# Side-chain changes in a minibinder against a Ruminococcus ImmA/IrrE family metallo-endopeptidase

The binder covers a patch of β-strands and flanking loops on an ImmA/IrrE family metallo-endopeptidase from Ruminococcus. This surface mixes aliphatic and aromatic side chains with charged ones, and the 79-residue helical binder lays its second helix across it. All structures and outcomes here come from computation, and none from experiment.

Target sequence: MDSDAVYRQIRNLIQHWGTNDPLQLAADMGIMLYDCPDFSQLLGMYTCRWRHRIVLMNPNVHENLYRMVLAHEIGHDQLHRHLAGGEGLREFRLFHTSSQTEYEANVWAAHLLIDNGELMELILNGYDAAAAASMLGVDVNLLLIKVQQMQKLGMRLRLPYAPDSTFFRKIRES

Starting binder: NKEVRDYIKKVKKLLKDPNATLEQLYIAQGDLIVYVILLDMQPDTPEVRRLKKQANKLIKEVDKKYDRVAKRLAEKNGQ

This is the structural model for those sequences.
Amino acid sequence: MDSDAVYRQIRNLIQHWGTNDPLQLAADMGIMLYDCPDFSQLLGMYTCRWRHRIVLMNPNVHENLYRMVLAHEIGHDQLHRHLAGGEGLREFRLFHTSSQTEYEANVWAAHLLIDNGELMELILNGYDAAAAASMLGVDVNLLLIKVQQMQKLGMRLRLPYAPDSTFFRKIRES
Amino acid sequence: NKEVRDYIKKVKKLLKDPNATLEQLYIAQGDLIVYVILLDMQPDTPEVRRLKKQANKLIKEVDKKYDRVAKRLAEKNGQ
Repeated sequence: MDSDAVYRQIRNLIQHWGTNDPLQLAADMGIMLYDCPDFSQLLGMYTCRWRHRIVLMNPNVHENLYRMVLAHEIGHDQLHRHLAGGEGLREFRLFHTSSQTEYEANVWAAHLLIDNGELMELILNGYDAAAAASMLGVDVNLLLIKVQQMQKLGMRLRLPYAPDSTFFRKIRES
Repeated sequence: NKEVRDYIKKVKKLLKDPNATLEQLYIAQGDLIVYVILLDMQPDTPEVRRLKKQANKLIKEVDKKYDRVAKRLAEKNGQ
């Protein structure tokens, strides 16, 4: 996956539609969104069938998790939708983490939901990863993915050490 | 409609399979829901109504098997 291409795609998408809100984007982009309150373990699912781009969501989660899962599923629509013969890819269903396609959808979601400038400001003000993630309304793992991607884009980012990071450094050097 | 009928047969086989995985079951749940959504966009014929009814029934059966398999695996790992 080309990190620079994904970031540029999302910048262009936000500029075109005027929003980074995944609920508004799904509506604007013609993605059909259905809440499935009977989901227990499944958080969300993306499919493209009969020329329809469909996202199923578990609505029984906190608003922040809902936003992150929806951004993740839109990522699948943008990165992993296969339109062979115009019918789309039947088998593109992601349930859990651990694959490259899941990672790529998380990268897409991280770029959509987390503004570079806002994150850089929090880091420069000394907020650690957990605090910055809380302030941005995202999971800390999504924030860490975002930081990793910004570093790959050539941004010089230093994650603030935890309050005891200097202590651990002294131990290692002794 | 043939696609939906074939998929319904596939899910019925999965429900009888003692080795069905949690992944296979949640994929079936999602696919059946998608087919119900797609059938809702088709002309309202007796066959479309029948297929939607069958799909909705299978969704409930898949959910029940998912819970049973998940519980069995949790108990096995809890030893």

Changes always refer to the binder. Each design is built on and compared with the baseline, the best design so far.

## L38V/M41N

What happens with two smaller side chains in helix 2?

Prediction: Binding is greatly reduced. L38 packs against target W50, H52 and I54, and M41 against target M32 and H52. The new design has no reliable pose, plausibly because short valine and polar asparagine cover this patch poorly.

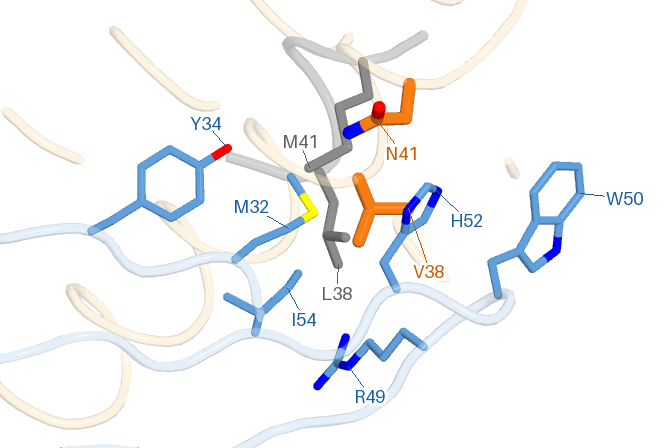
L38V/M41N near target M32, W50, H52 and I54, with old side chains gray, new ones orange and target residues blue. Throughout, dashed lines are the polar contacts of just the one model drawn; the text goes by what most predictions agree on, which may be fewer bonds.

## I37D/Y66M

How do an acid in helix 2 and a methionine in helix 3 fare?

Prediction: Expected affinity falls sharply. I37 lies against target Y34 and I54, and Y66 against target Q41. No dependable pose remains. Burying aspartate on a hydrophobic surface could be costly, though Y66M may also contribute.

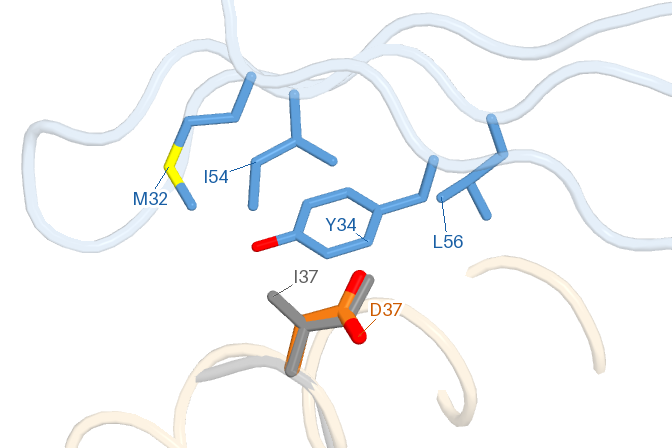
I37D, laid onto the earlier pose, beside target Y34 and I54.

## I37V

Does one methyl group matter here?

Prediction: Computed binding is reduced. Valine keeps the contact with target Y34 but no longer reaches target I54, suggesting that side-chain length helps at this position.

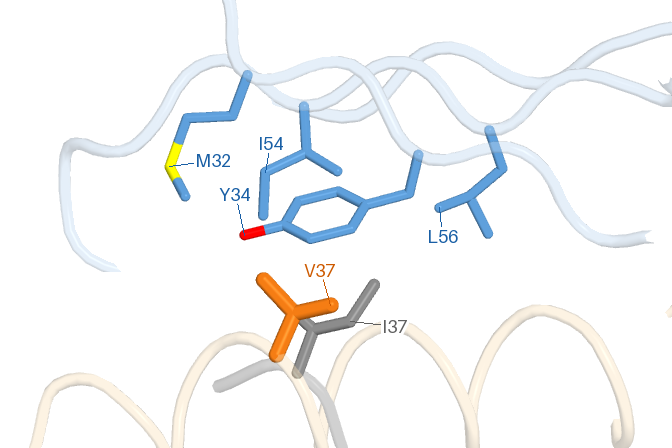
I37V with target M32, Y34, I54 and L56.

## V4A/Q29R

What follows from trimming a helix 1 residue and adding a charge to helix 2?

Prediction: The pair is expected to reduce affinity severely. V4 rests on target W50 and Q29 on target F39. Either aromatic contact could suffer, but without a credible pose the cause stays open.

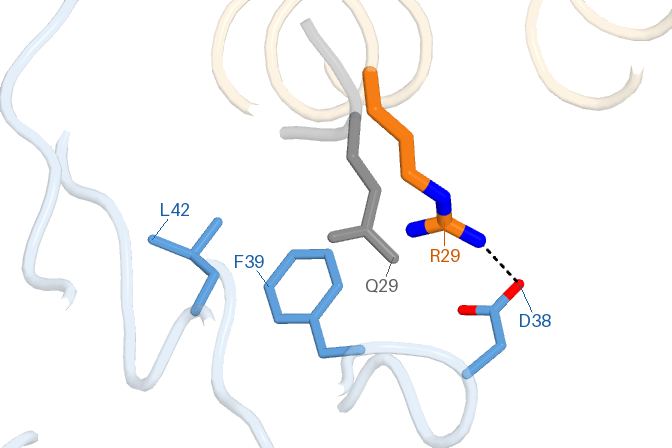
Q29R near target D38, F39 and L42.

## Y26L/Q42Y

What if helix 2 loses a tyrosine and the following loop gains one?

Prediction: Binding is essentially unchanged, so the baseline stays. Y26 packs on target F95, whereas leucine only grazes target Q41 and L42. Binder Y42 meets target W50, as glutamine does. Both changes may be neutral, or they may cancel.

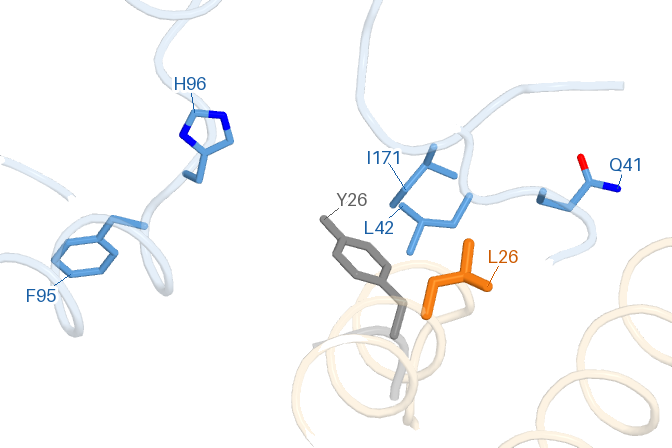
Y26L with target Q41, L42 and F95.

## Y26Q/I37K

How does helix 2 respond to an amide and a lysine?

Prediction: Binding is improved, and both changes enter the baseline. Q26 trades the contact with target F95 for packing on target F39, L42 and F92, and hydrogen-bonds to the backbone of target S40, Q41 and L42. An amide suits exposed backbone because it both donates and accepts hydrogen bonds.

K37 retains target Y34 but loses I54. Binder E23 and I27 gain target F92, while binder D31 loses its salt bridge to target R93. The new hydrogen bonds are a likely source of the gain, although neither change is tested alone.

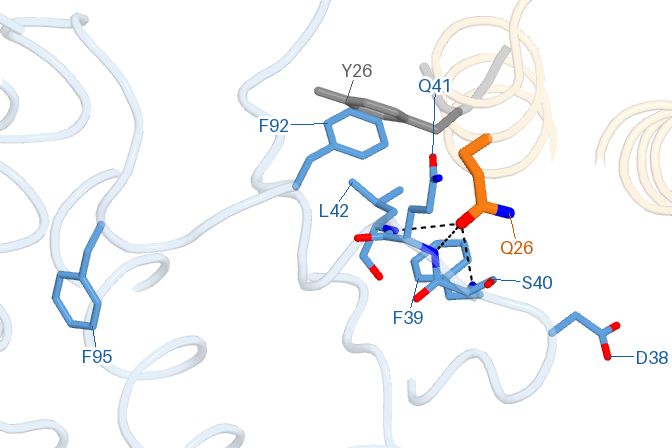
Y26Q with target F39, S40, Q41, L42 and F92.

## L22G/Q26Y

What does tyrosine at 26 do alongside a glycine earlier in the helix?

Prediction: Modelled affinity drops steeply. Glycine loses the hold of L22 on target Q41. Tyrosine touches only target L42, without the backbone hydrogen bonds, and binder E23 and I27 leave target F92. Glycine may also destabilize the helix.

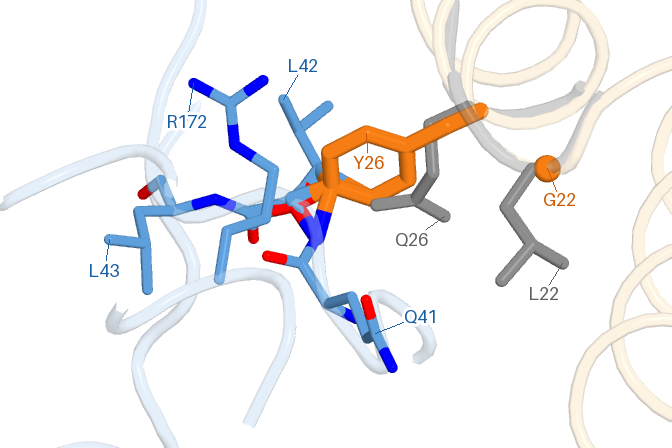
L22G/Q26Y near target Q41 and L42, with the old binder laid onto the new pose.

## E3K

Does reversing a charge in helix 1 matter?

Prediction: The change is expected to reduce affinity. E3 forms a salt bridge with target R49 and a hydrogen bond with target W50. Lysine makes no lasting contact, probably because it cannot accept a hydrogen bond and is repelled by arginine.

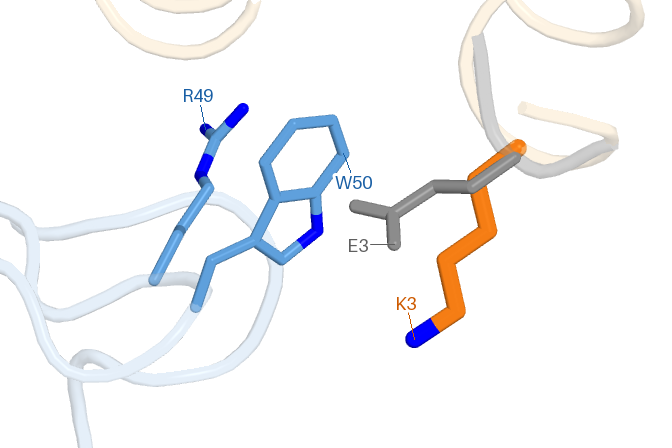
E3K beside target R49 and W50.

## E3D/Q26R

What about a shorter acid at 3 with arginine at 26?

Prediction: Binding is strongly reduced, and no reliable pose emerges. Aspartate may fall short of target R49 and W50, while arginine may not fit the loop backbone that Q26 bonds to.

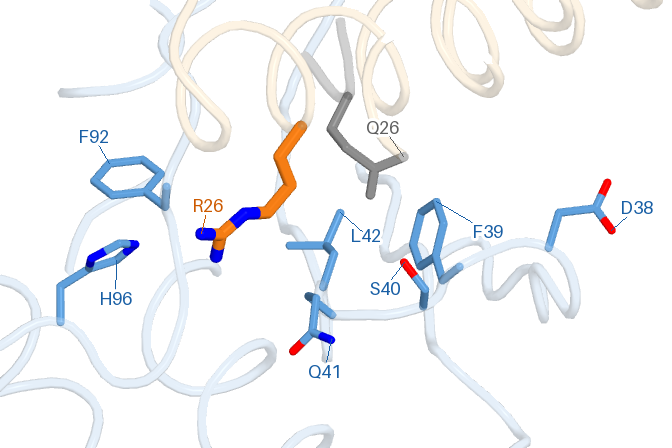
Q26R near target S40, Q41, L42 and F92.

## D31N

What happens when an acid in helix 2 becomes its amide?

Prediction: This change is expected to enhance affinity and joins the baseline. D31 forms a salt bridge with target R90. Asparagine instead packs on target M45 and E87 and hydrogen-bonds to target R49 and the E87 backbone. Binder Y7, K10 and I27 also engage target E87, K10 through a salt bridge, although binder E3 loses its bridge to target R49. Removing the negative charge probably lets this acidic loop settle against the binder.

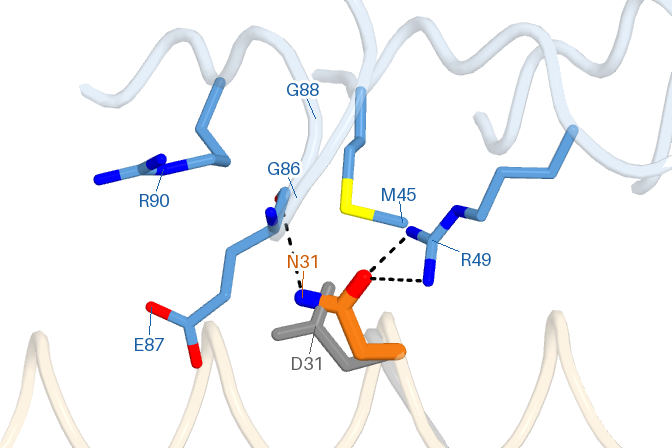
D31N with target M45, R49, E87 and R90.

## E23K/Y35Q

How do a charge reversal and the removal of a ring affect helix 2?

Prediction: Computed binding is much weaker. K23 still packs on target F92. Y35 hydrogen-bonds to target R49 and packs on target W50, whereas glutamine merely brushes R49. Binder V4 also loses target W50. The missing ring is the more visible explanation, though the charge may matter too.

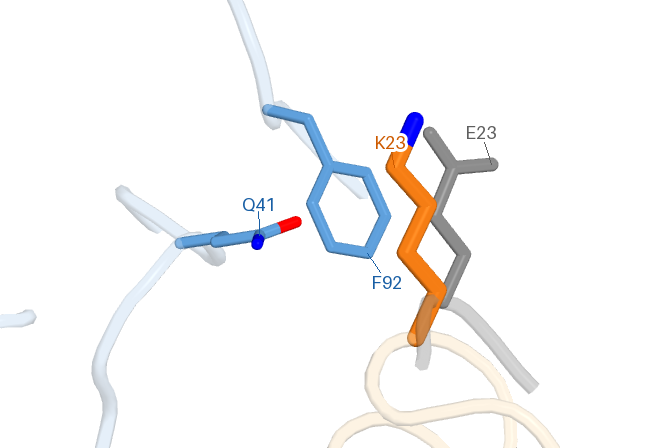
E23K near target Q41 and F92.

## Q26R/Y66V

What does arginine at 26 do when paired with valine in helix 3?

Prediction: A large loss of affinity is expected. Arginine bonds to and packs on target Q41, but gives up glutamine's backbone bonds and its packing on target L42 and F92. Valine hardly reaches target S40, where Y66 rests. Both changes appear to loosen the grip on one loop.

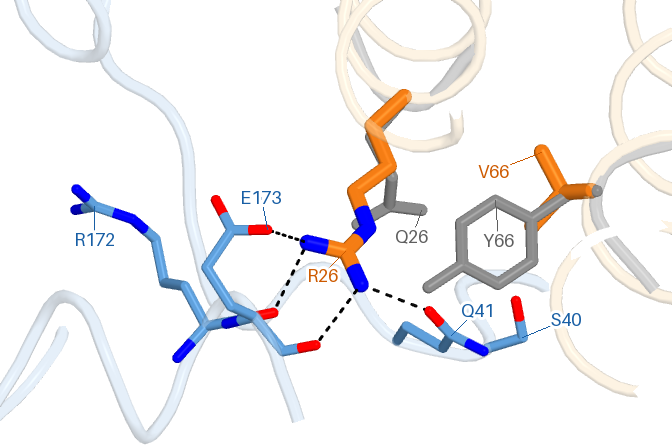
Q26R/Y66V near target S40 and Q41, with the old binder laid onto the new pose.

## Q26R/N31F

What if both amides give way to larger side chains?

Prediction: Binding is greatly reduced, with no trustworthy pose. Q26 and N31 each bond to target backbone. Phenylalanine has no side-chain hydrogen-bonding group and arginine only donates, so both sites may be disrupted.

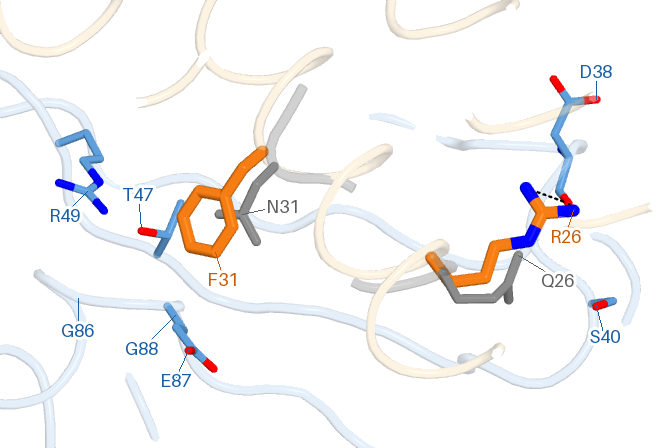
Q26R/N31F near target S40, R49 and E87.

## N31Q

Does the length of the amide at 31 matter?

Prediction: Binding is about unchanged, and N31 stays. Glutamine keeps the packing on target M45 and E87 but bonds to the target G86 backbone instead. Binder Y35 loses its bond to target R49, while binder E3 regains its salt bridge there. Either amide seems to suit the site.

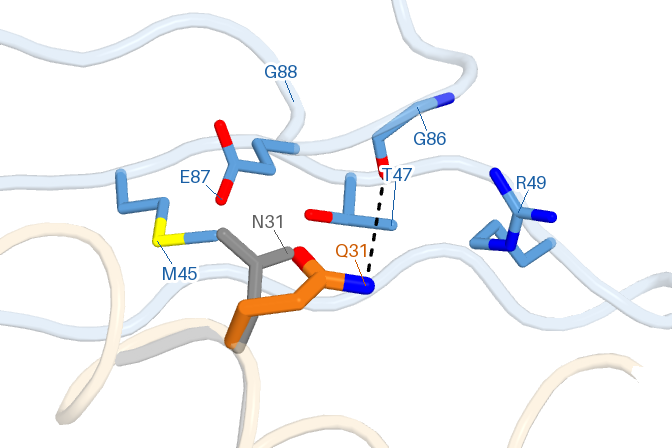
N31Q with target M45, R49, G86 and E87.

## G30V/Y66H

How do valine in the middle of helix 2 and histidine in helix 3 fare?

Prediction: Modelled binding is sharply reduced. G30 lies lightly against target F39, M45 and L56, and valine packs on the first two. However, histidine loses target S40, binder Y7 and K10 lose target E87, and binder E23 loses target F92. Branched valine may crowd the interface, but its effect cannot be separated from that of Y66H.

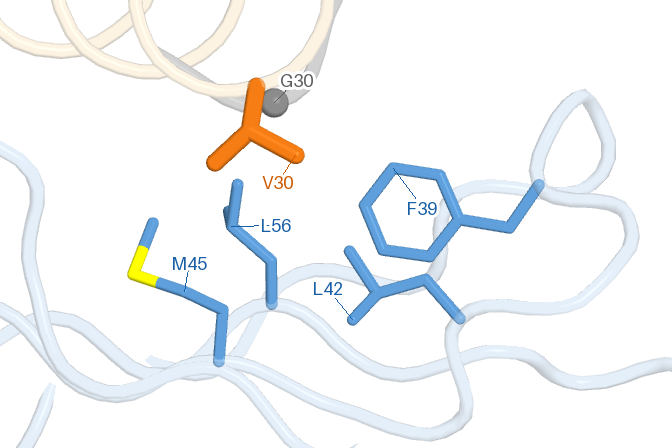
G30V with target F39, L42, M45 and L56.

## E3R/Y35T

What follows from changing two residues that face target R49 and W50?

Prediction: Expected affinity is reduced. Arginine lacks the hydrogen bond from E3 to target W50 and finds no stable partner. Threonine loses the ring contact with W50 and only skims target R49, which also loses its bond to binder N31. This fits the earlier losses with K3 and Q35.

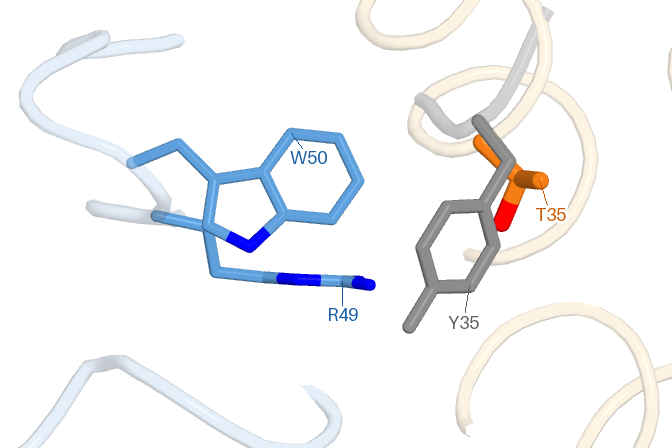
Y35T beside target R49 and W50.

## G30A/K37I

What do alanine at 30 and a return to isoleucine at 37 bring?

Prediction: Binding is improved, and both changes are kept. Alanine packs on target F39 and M45, where glycine makes only slight contact, and binder Q26 regains target F39. A methyl group may fill this space while stabilizing the helix. I37 touches target Y34, as lysine does, so contacts do not reveal its share.

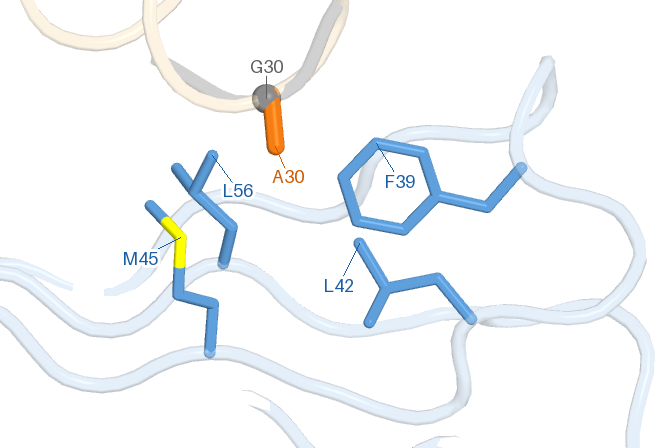
G30A with target F39, L42, M45 and L56.

## The resulting design

The best design carries Y26Q/G30A/D31N, with position 37 back at isoleucine. Its predicted binding is far better than that of the starting binder, and its interface is modelled with confidence.

Final binder: NKEVRDYIKKVKKLLKDPNATLEQLQIAQANLIVYVILLDMQPDTPEVRRLKKQANKLIKEVDKKYDRVAKRLAEKNGQ

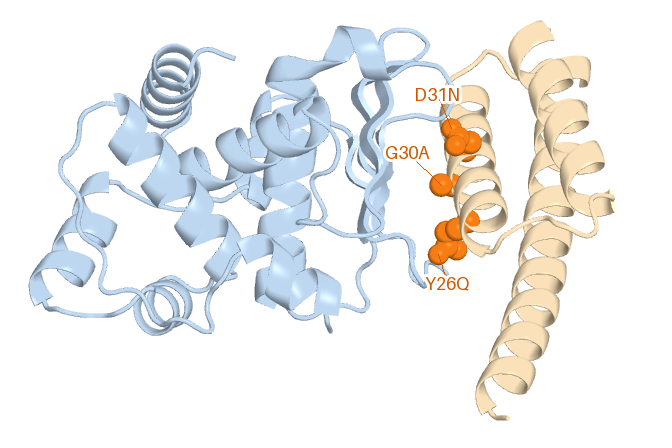
The final complex, with the target pale blue, the binder pale orange and side chains that differ from the start as orange spheres.

## What this target wants

The predictions favor a hydrophobic face on helix 2, with binder I33, V34, I37, L38 and M41 covering the target strands and the neighboring C36. Alanine at binder position 30 fits against target F39 and M45. They also favor neutral amides that bond to loop backbone: glutamine at 26 for target S40 to L42, and asparagine or glutamine at 31 for target G86 or E87.

Around this core, the favored binder residues are E3 and Y35 facing target R49 and W50, Y7 and K10 facing target E87, and Y66 facing target S40.

Single changes argue against lysine at 3, aspartate at 31 and valine at 37. Paired changes, which are less conclusive, warn against arginine at 26, valine at 30, aspartate at 37, smaller residues at 38 and 41, and replacing the tyrosines at 35 and 66.